Target, an antirestriction protein from Duganella (possibly one domain of it): MDHDQQVLAAPEAESGLITAQLVPCEERLSFLPQRFGPHFLLAENTIYDTMGRLCSAYTDGFWAFYLLSNGGAFMAPTDALAYHVECEGNGYEGWLEAKVAGMGVTAMALNRLSFMRGGARYADLFYRLREYISQQPQARQLFALLD
Starting binder, a 69-residue minibinder: RKLTEEQIEIAKEIIKENLKFVKEELRPELLKELAKMFQELLDESDEDPEQLLAIAFYRVYVKFYPKRR

Modelled complex:
């Protein structure tokens, strides 16, 4: 049970934990096509539309891009410190800090995108992001939102 | 590097699908800038041409539709 994954992670991951790295300004225009593939504009717009549906106060703004050490990715809004999120489908309601809201919104968008034709990339990204979410202090809140 | 005819057709499809989702029409000036940017990336990188095209397209797209960001 112990240590069987730590050997495989030591050279690259350093600790076996998934880390998030803010994508620098110079890399932003390469990031979305590299991560989200040939339908990157659809993916980007689905994320923004999802945010708008979950947070009625949300307006357009600058989003930070994050690359995960496991190859996953997410985007997060930066125009407020926190957002009040309401999900009609499952009744979730609560305040999430901006980075956490971004994780949730990105995961919901990726799940939706995974059902389109050619959606295997988005299913893979969804599971990589979900793994990162499972390591967060706010995992319970995020999984309630995603349920 | 020189693209095969199949790669050119794949490139056109990528561009059309992305423009369709944002309800924009293909502008001739966008194509000119795209061809230039794409060739520059091909000259500088050995990465897969389809990836380089997607990067080139996004960079040029943002120049033509800046209010999106």
């Amino acid at each position: 049970m112990d240590h069987d994954q730590q050997v495989l992670a030591a050279p690259e991951a350093e600790s076996g934990l998934i880390t998030a790295q803010l994508v620098p300004c110079e890399e932003r225009l390469s990031f979305l096509p590299q991560r989200f593939g040939p339908h990157f504009l659809l993916a980007e717009n689905t994320i923004y539309d999802t945010m708008g549906r979950l947070c009625s106060a949300y307006t357009d703004g600058f989003w930070a891009f994050y690359l995960l050490s496991n190859g996953g990715a997410f985007m997060a809004p930066t125009d407020a410190l926190a957002y009040h999120v309401e999900c009609e489908g499952n009744g979730y309601e609560g305040w999430l800090e901006a980075k956490v809201a971004g994780m949730g919104v990105t995961a919901m968008a990726l799940n939706r995108l995974s059902f389109m034709r050619g959606g295997a990339r988005y299913a893979d990204l969804f599971y990589r992001l979900r793994e990162y979410i499972s390591q967060q202090p706010q995992a319970r809140q995020l999984f309630a939102l995603l349920d | 590097r020189k693209l095969t005819e199949e790669q050119i057709e794949i490139a056109k499809e990528i561009i059309k699908e992305n423009l369709k989702f944002v309800k924009e029409e293909l502008r001739p000036e966008l194509l000119k800038e795209l061809a230039k940017m794409f060739q520059e990336l091909l000259d500088e990188s050995d990465e897969d041409p389809e990836q380089l095209l997607a990067i080139a397209f996004y960079r040029v797209y943002v120049k033509f539709y800046p209010k999106r960001r």

The site on the target is built mostly from two helical stretches, R28 to Q34 and F40 to Y48, with the loop G37 to H39 between them. Beside them lie the loop from Y58 to F62 and the strand residues W63 and F65. Much of this surface is greasy (L29, L32, P33, F40, L41), but it also carries charge: R28 is positive, while E44 and D60 are negative. A binder therefore has to offer both nonpolar surface and well-placed polar groups.

All structures and outcomes here are computed, not measured: each effect is read from how a structure prediction model scores the interface. The model finds no dependable placement for the starting binder, so its contacts are unknown. Each candidate changes the template, meaning the best design so far, and replaces it only if it is predicted to be better.

## F to K at position 21, with R to W at position 68

The template is the starting binder. One mutation puts a positive charge in place of an aromatic ring on the binder's first helix; the other puts an aromatic ring in place of a positive charge in its C-terminal tail. What does this exchange do?

The candidate is a poorer predicted binder, and the template stays. Neither version has a dependable pose, so no contact explains the drop, and the two mutations can't be judged separately.

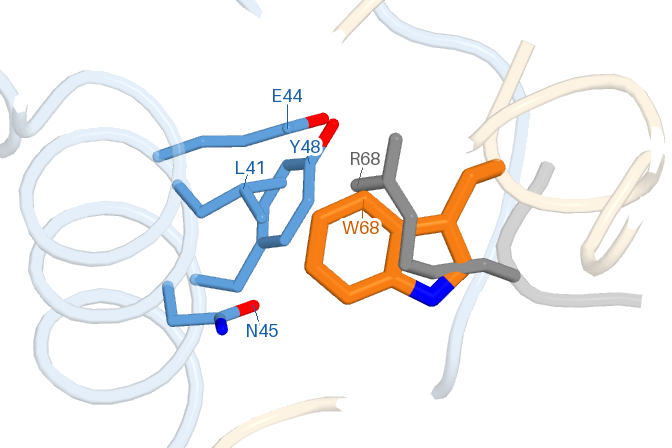
Close-up of R to W at position 68, with the old side chain gray, the new one orange and the target's L41, E44, N45 and Y48 blue. Here and below, any dashes link polar atoms that lie close in one sampled model; the text goes by what most predictions agree on, which may be fewer bonds.

## R to Q at position 69

R69 is the binder's last residue, in the loop after its third helix. Its contacts in the template are unknown. Q is still polar but has no charge. Does the tail need that charge?

By the model, the candidate is less likely to bind, so R69 is kept. The lost positive charge may matter, but with no reliable pose for either version this is only a possibility.

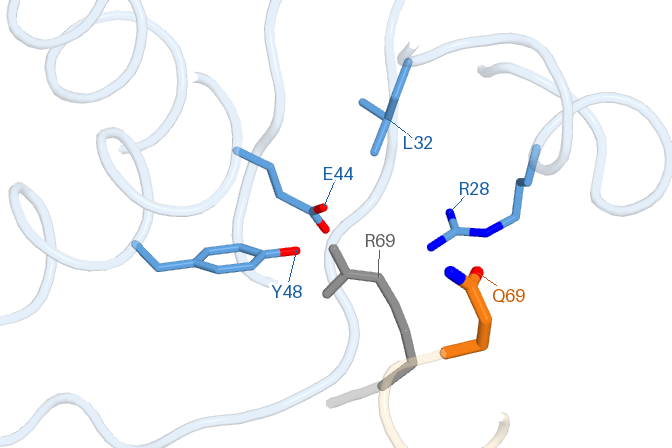
Close-up of R to Q at position 69, with the target's R28, L32, E44 and Y48.

## R to M at position 69

The same tail residue, still without known contacts, now becomes M, which is about as long as R but nonpolar. Can greasy length stand in for charge?

This too is a poorer predicted binder, and the template is unchanged. The result agrees with the one for Q, since both remove the charge, but again no trustworthy contacts back up that reading.

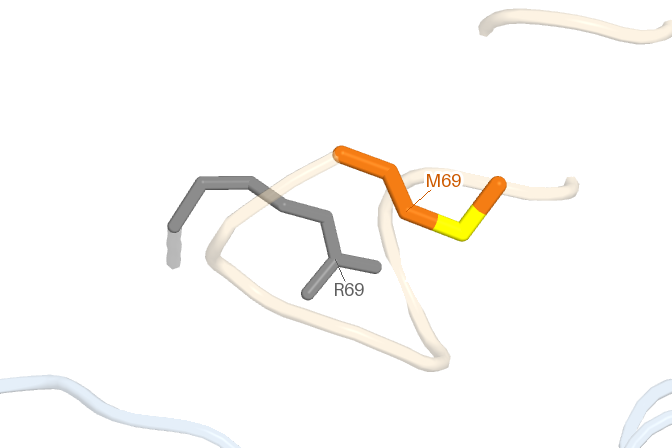
Close-up of R to M at position 69, the old binder laid onto the new pose, with no target residue close enough to be drawn.

## Y to L at position 61, with V to Y at position 62

These neighbors sit near the end of the binder's third helix, and the template's pose doesn't show what they touch. The pair of mutations in effect moves an aromatic side chain one place along the helix. Does it matter which position carries the ring?

It seems to: the candidate is less likely to bind, by the model, and is set aside. One turn of a helix takes fewer than four residues, so neighboring side chains point in different directions. That may be the reason, though the pair hides which mutation does the harm.

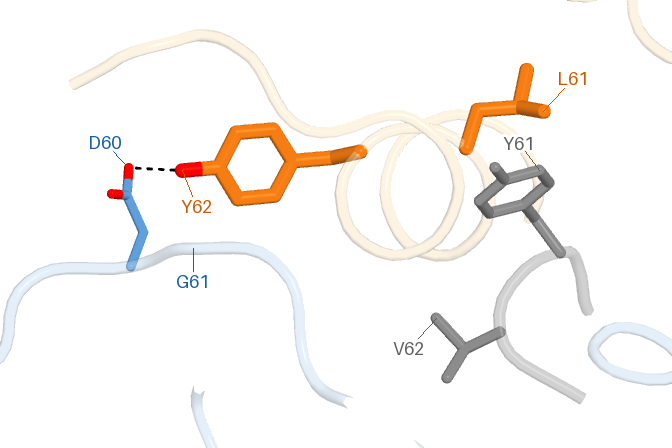
Close-up of V to Y at position 62 and Y to L at position 61, the old binder laid onto the new pose, with the target's D60 and G61.

## I to T at position 14, with R to H at position 69

I14 lies on the first helix, R69 in the tail, and neither has a known contact. T is smaller and more polar than I; H is a smaller, aromatic side chain with a weaker claim to positive charge than R. How does the pair fare?

It gives a poorer predicted binder, and the template carries on. No contacts are available to explain this, and either mutation could be responsible.

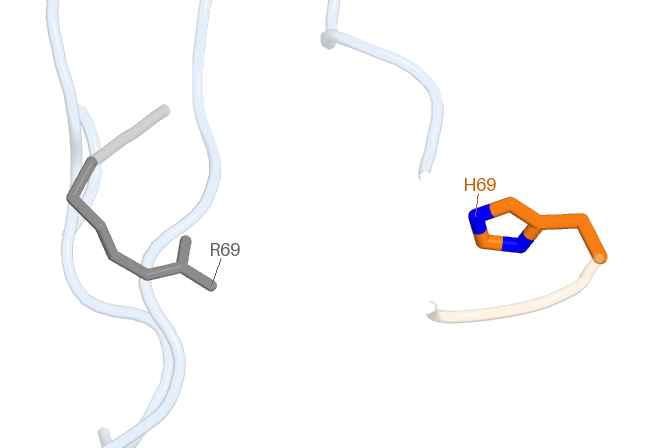
Close-up of R to H at position 69, the old binder laid onto the new pose, with no target residue close enough to be drawn.

## N to Y at position 18

N18 sits on the first helix, and what it touches in the template is unknown. Y brings a large aromatic ring with a hydroxyl at its tip. What could it add?

The candidate is a far better predicted binder and becomes the template. The model now settles on a pose in which Y18 hydrogen-bonds to the backbone of the target's P38 and lies against P38, F40 and L41. A side chain both greasy and polar plausibly suits this mixed patch.

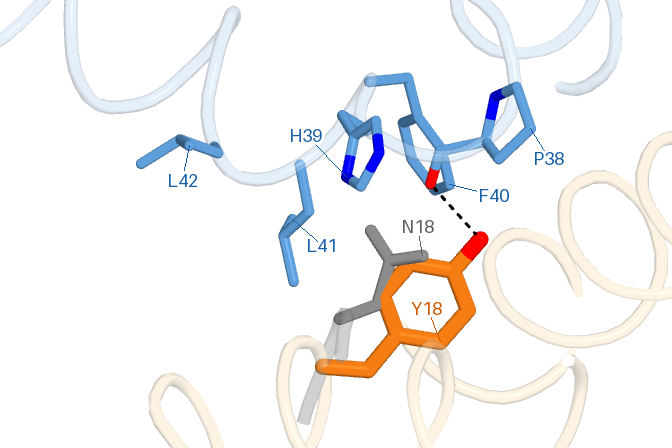
Close-up of N to Y at position 18, with the target's P38, H39, F40, L41 and L42.

## V to W at position 62

In the new template, V62 on the third helix rests against the target's L29. Would a much larger ring cover that leucine better?

No: the candidate is a much poorer predicted binder, so V62 stays. W62 still meets L29, but other binder residues lose their places: A54 leaves the target's P33, Y58 loses its hydrogen bond to E44, and Y61 leaves L41. The bulk of W probably disturbs the fit around it.

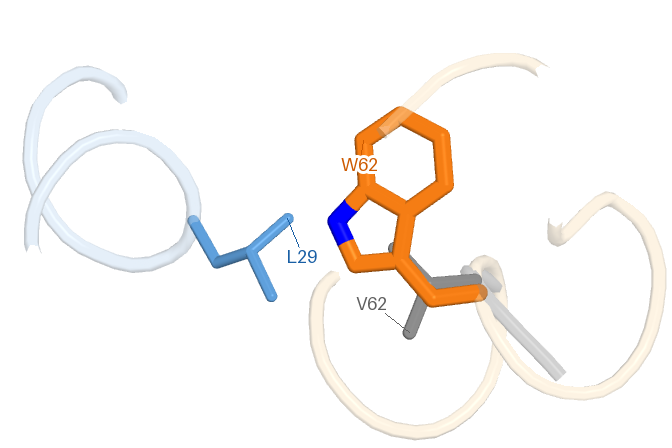
Close-up of V to W at position 62, the old binder laid onto the new pose, with the target's L29.

## Y to S at position 18

Y18 hydrogen-bonds to the backbone of the target's P38 and covers P38, F40 and L41. S keeps a hydroxyl but gives up the ring. How much is lost?

Almost nothing overall: the candidate is about as likely to bind as the template, by the model, and Y18 is retained. S18 makes only slight contact with P38 and L41. The binder's E17 loses a hydrogen bond to H39, and F57 leaves F40. In return, Q51 reaches Q34, I55 reaches S30 and Y58 reaches L41, and these gains may offset the losses.

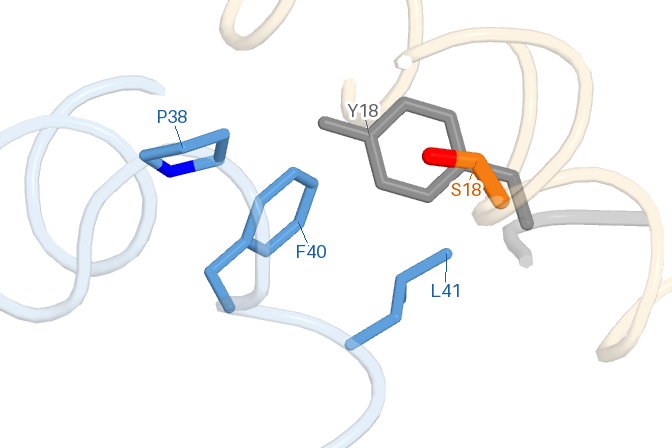
Close-up of Y to S at position 18, with the target's P38, F40 and L41.

## Y to F at position 61

Y61, on the third helix, lies against the target's L41. F keeps the ring and drops only the hydroxyl. Is the ring enough?

By the model it isn't: the candidate is much less likely to bind, and the template holds. The dependable pose disappears as well. The only contact listed for Y61 is one that F should also be able to make, so the contacts don't explain the size of this loss.

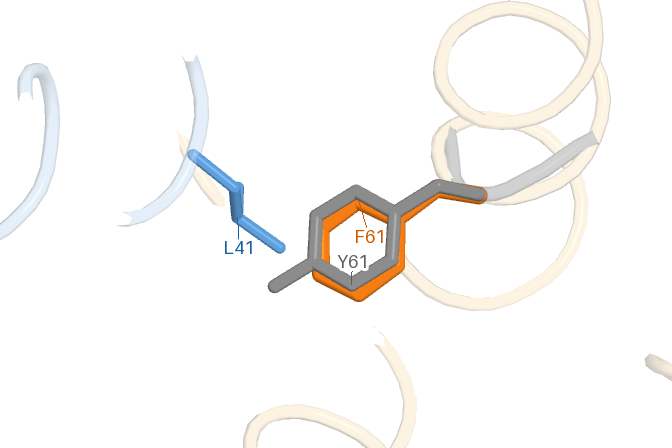
Close-up of Y to F at position 61, with the target's L41.

## F to M at position 21

F21, on the first helix, nestles against the target's L41, L42 and N45. M is also nonpolar, but flexible and without a ring. Can it take over?

The candidate is a far poorer predicted binder, and F21 remains. No reliable pose is left to show what M21 touches. The broad, rigid face of an aromatic ring may be what this spot needs.

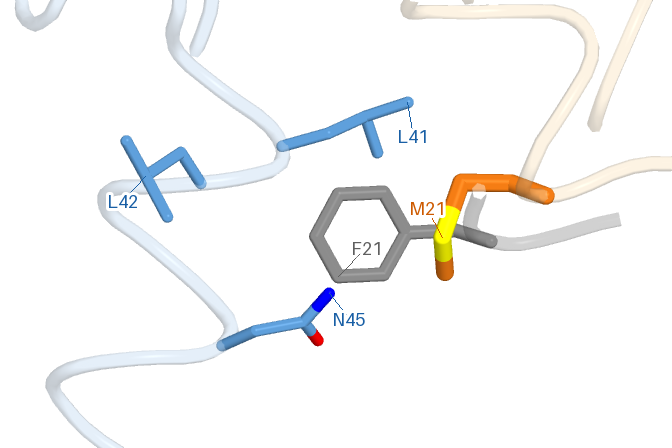
Close-up of F to M at position 21, with the target's L41, L42 and N45.

## R to V at position 59

R59, on the third helix, only grazes the target's L29. V is short and nonpolar. Does so slight a contact make the residue expendable?

Apparently not, as the candidate is a much poorer predicted binder and loses its dependable pose. The template stays. Such a small contact can't account for so large a drop; the loss of positive charge may contribute.

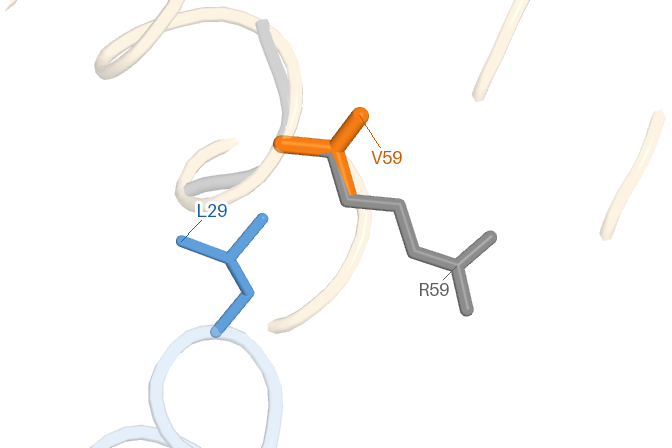
Close-up of R to V at position 59, the variant laid onto the earlier design's pose, with the target's L29.

## A to M at position 54

A54 faces the target from the third helix, touching P33 and F40 with its small side chain. M is longer, flexible and nonpolar. Is there room for it?

There is, according to the model: the candidate is a better predicted binder and becomes the template. M54 keeps P33 and F40 and adds G37 and P38. Elsewhere, I55 gains S30 and Y58 gains packing against E44, while Q51 loses a hydrogen bond to the backbone of P33 and F57 leaves F40. The extra nonpolar reach of M is the likely benefit.

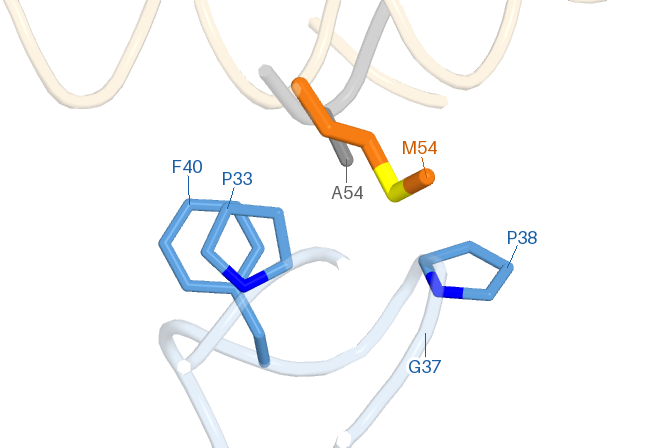
Close-up of A to M at position 54, with the target's P33, G37, P38 and F40.

## M to W at position 54

M54 now covers the target's P33, G37, P38 and F40. If a larger side chain helped here, would a larger one still help more?

It doesn't: this is a far poorer predicted binder, and M54 is kept. W54 holds on to P38 and F40 but loses P33 and G37. Around it, E17 gives up its contacts with H39, and Y18 moves from P38 to H39, where I14 also arrives, touching P38 too. A rigid, bulky ring probably fits this spot less well than a flexible chain.

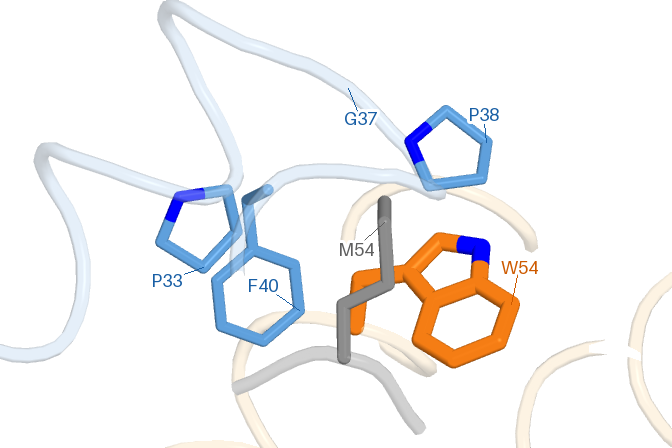
Close-up of M to W at position 54, with the target's P33, G37, P38 and F40.

## Y to W at position 58

Y58 is the busiest residue on the third helix: it lies against the target's L29, L32, P33, F40 and E44, and also hydrogen-bonds to E44. W is aromatic too, but bulkier and without the hydroxyl. Is it a fair substitute?

By the model, the candidate is much less likely to bind, and its pose can't be trusted. The template is unchanged. In so crowded a place, the added bulk and the missing hydroxyl could each do harm.

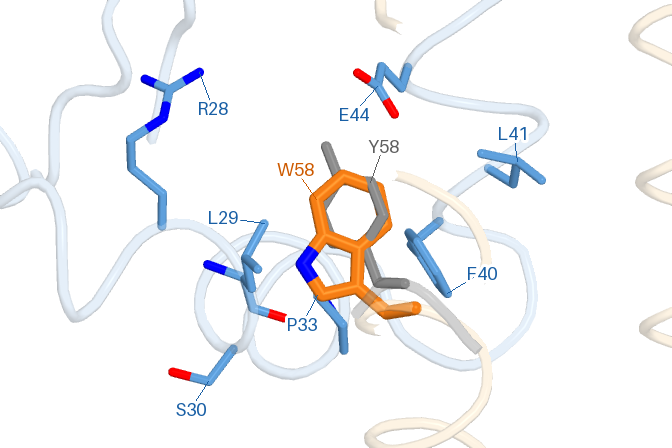
Close-up of Y to W at position 58, the variant laid onto the earlier design's pose, with the target's R28, L29, S30, P33, F40, L41 and E44.

## Y to F at position 18

Y18 still hydrogen-bonds to the backbone of the target's P38 and covers P38, F40 and L41. F removes the hydroxyl and nothing else. Does position 18 need its polar group?

The prediction suggests so, since the candidate is a far poorer predicted binder and Y18 stays. F18 touches only F40. E17 loses H39 and F21 loses N45, though Y58 gains L41. S also lost the bond to P38, in an earlier template and at little cost, so that bond is not the whole story; but S is polar and F is not, which may be the difference.

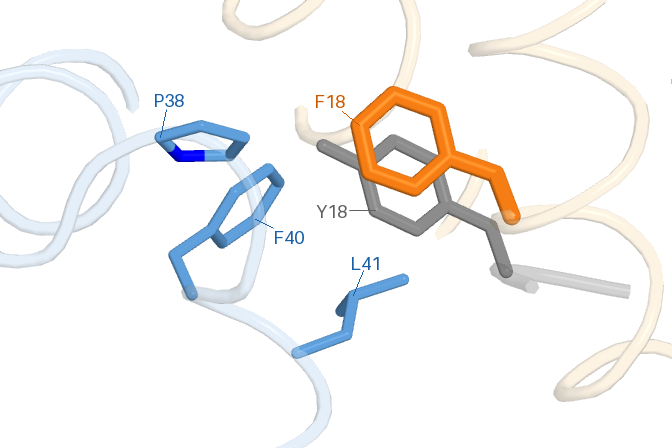
Close-up of Y to F at position 18, with the target's P38, F40 and L41.

## R to A at position 69

In the template's pose, R69 hydrogen-bonds to the target's R28 through its own backbone. A cuts the side chain down to a methyl group. Is anything lost?

Very little: the candidate is on a par with the template, which is kept. A69 makes the same backbone bond, which needs no particular side chain, and the neighboring R68 gains a hydrogen bond to N45.

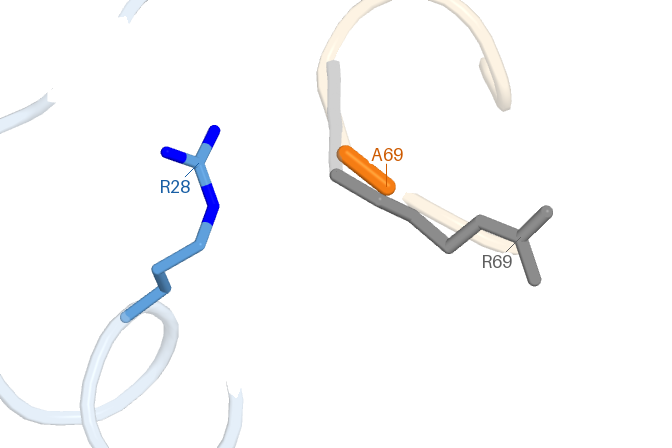
Close-up of R to A at position 69, with the target's R28.

## Y to N at position 18, with R to H at position 69

Y18 hydrogen-bonds to the backbone of the target's P38 and lies against P38, F40 and L41; R69 bonds to R28 through its backbone. The first mutation restores the N of the starting binder, now alongside M54. The second puts an aromatic side chain at the end of the tail. What does the pair do?

It yields a better predicted binder, which becomes the template. N18 hydrogen-bonds to the backbones of P38 and L41 and still touches F40 and L41. H69 hydrogen-bonds to R28 and rests on F65. Q51 gains Q34, F57 gains F40 and Y58 gains L41, while E17 loses its hydrogen bond to H39. Both new side chains can combine polar and packing contacts, but their shares of the gain can't be separated.

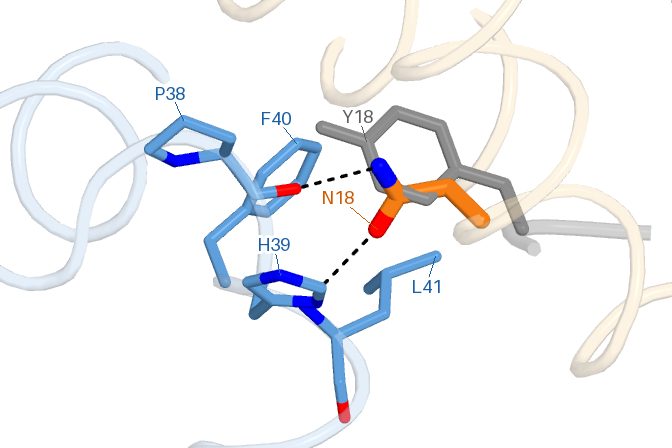
Close-up of Y to N at position 18, with the target's P38, H39, F40 and L41.

## R to K at position 59

R59 lies against the target's L29. K is also long and positively charged. Are the two interchangeable here?

Nearly so, by the model: the candidate is neither more nor less likely to bind to any real degree, and R59 is retained. K59 keeps the contact with L29. Since V failed here in an earlier template, a long, positive side chain seems to be what counts.

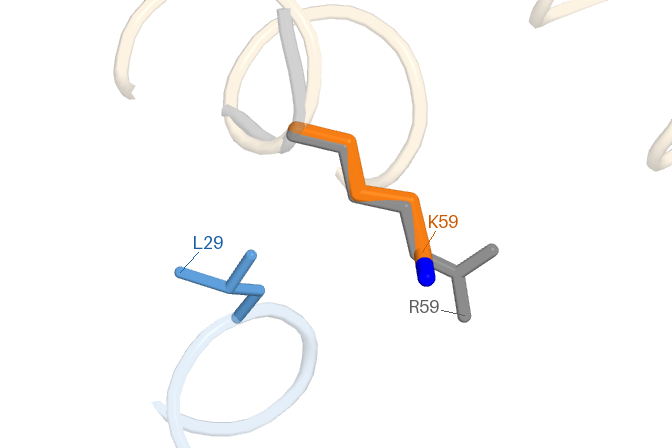
Close-up of R to K at position 59, with the target's L29.

## M to Y at position 54

M54 touches the target's P33, G37, P38 and F40. Y is smaller than W and carries a hydroxyl. Does that make an aromatic ring acceptable here?

The candidate is a far poorer predicted binder, and the template stands. Like W, Y54 keeps P38 and F40 but loses P33 and G37. N18 also loses its hydrogen bond to P38 and its contact with F40, and E17 leaves H39, while H69 gains a hydrogen bond to E44. A rigid ring again seems a poor match for the space M fills.

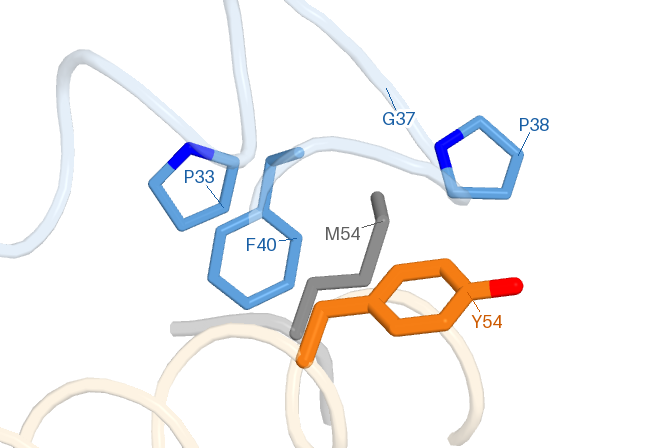
Close-up of M to Y at position 54, with the target's P33, G37, P38 and F40.

## The resulting design

The best design overall is the template that carries M54, N18 and H69. Because N18 is also the starting residue, it differs from the starting binder only by A to M at position 54 and R to H at position 69. It is a far better predicted binder than the start, and the model places it with confidence.

Final binder: RKLTEEQIEIAKEIIKENLKFVKEELRPELLKELAKMFQELLDESDEDPEQLLMIAFYRVYVKFYPKRH

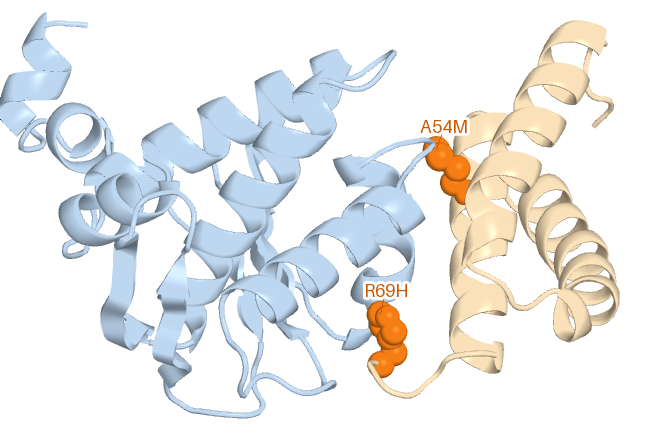
The whole final complex, with the target pale blue, the binder pale orange, and the side chains that differ from the start shown as orange spheres.

## What this target wants from a binder

The predictions favor a binder whose third helix carries most of the interface. Position 54 wants a long, flexible, nonpolar side chain: M outdoes A, and the rings of W and Y do badly. Position 58 wants Y, which meets the target's greasy patch and hydrogen-bonds to E44; W fails there. Y also belongs at 61, where even F does badly for reasons the contacts don't show. At 62, compact V against L29 is favored over bulky W. Position 59 accepts R or K but not V.

On the first helix, position 21 favors F against L41, L42 and N45, and M is no replacement. Position 18 favors a side chain with a polar group: Y, S and N have all been predicted to work in some template, while F is strongly disfavored.

In the tail, K67 and R68 form salt bridges with the target's D60, so positive charge looks useful there, although neither residue has been tested alone. Position 69 is more tolerant: A matches R once the pose is settled, and H appears in the best design, but its benefit can't be separated from that of N18.

What to avoid, then, is extra aromatic bulk at 54, 58 or 62, and the loss of the polar group at 18 or the positive charge at 59.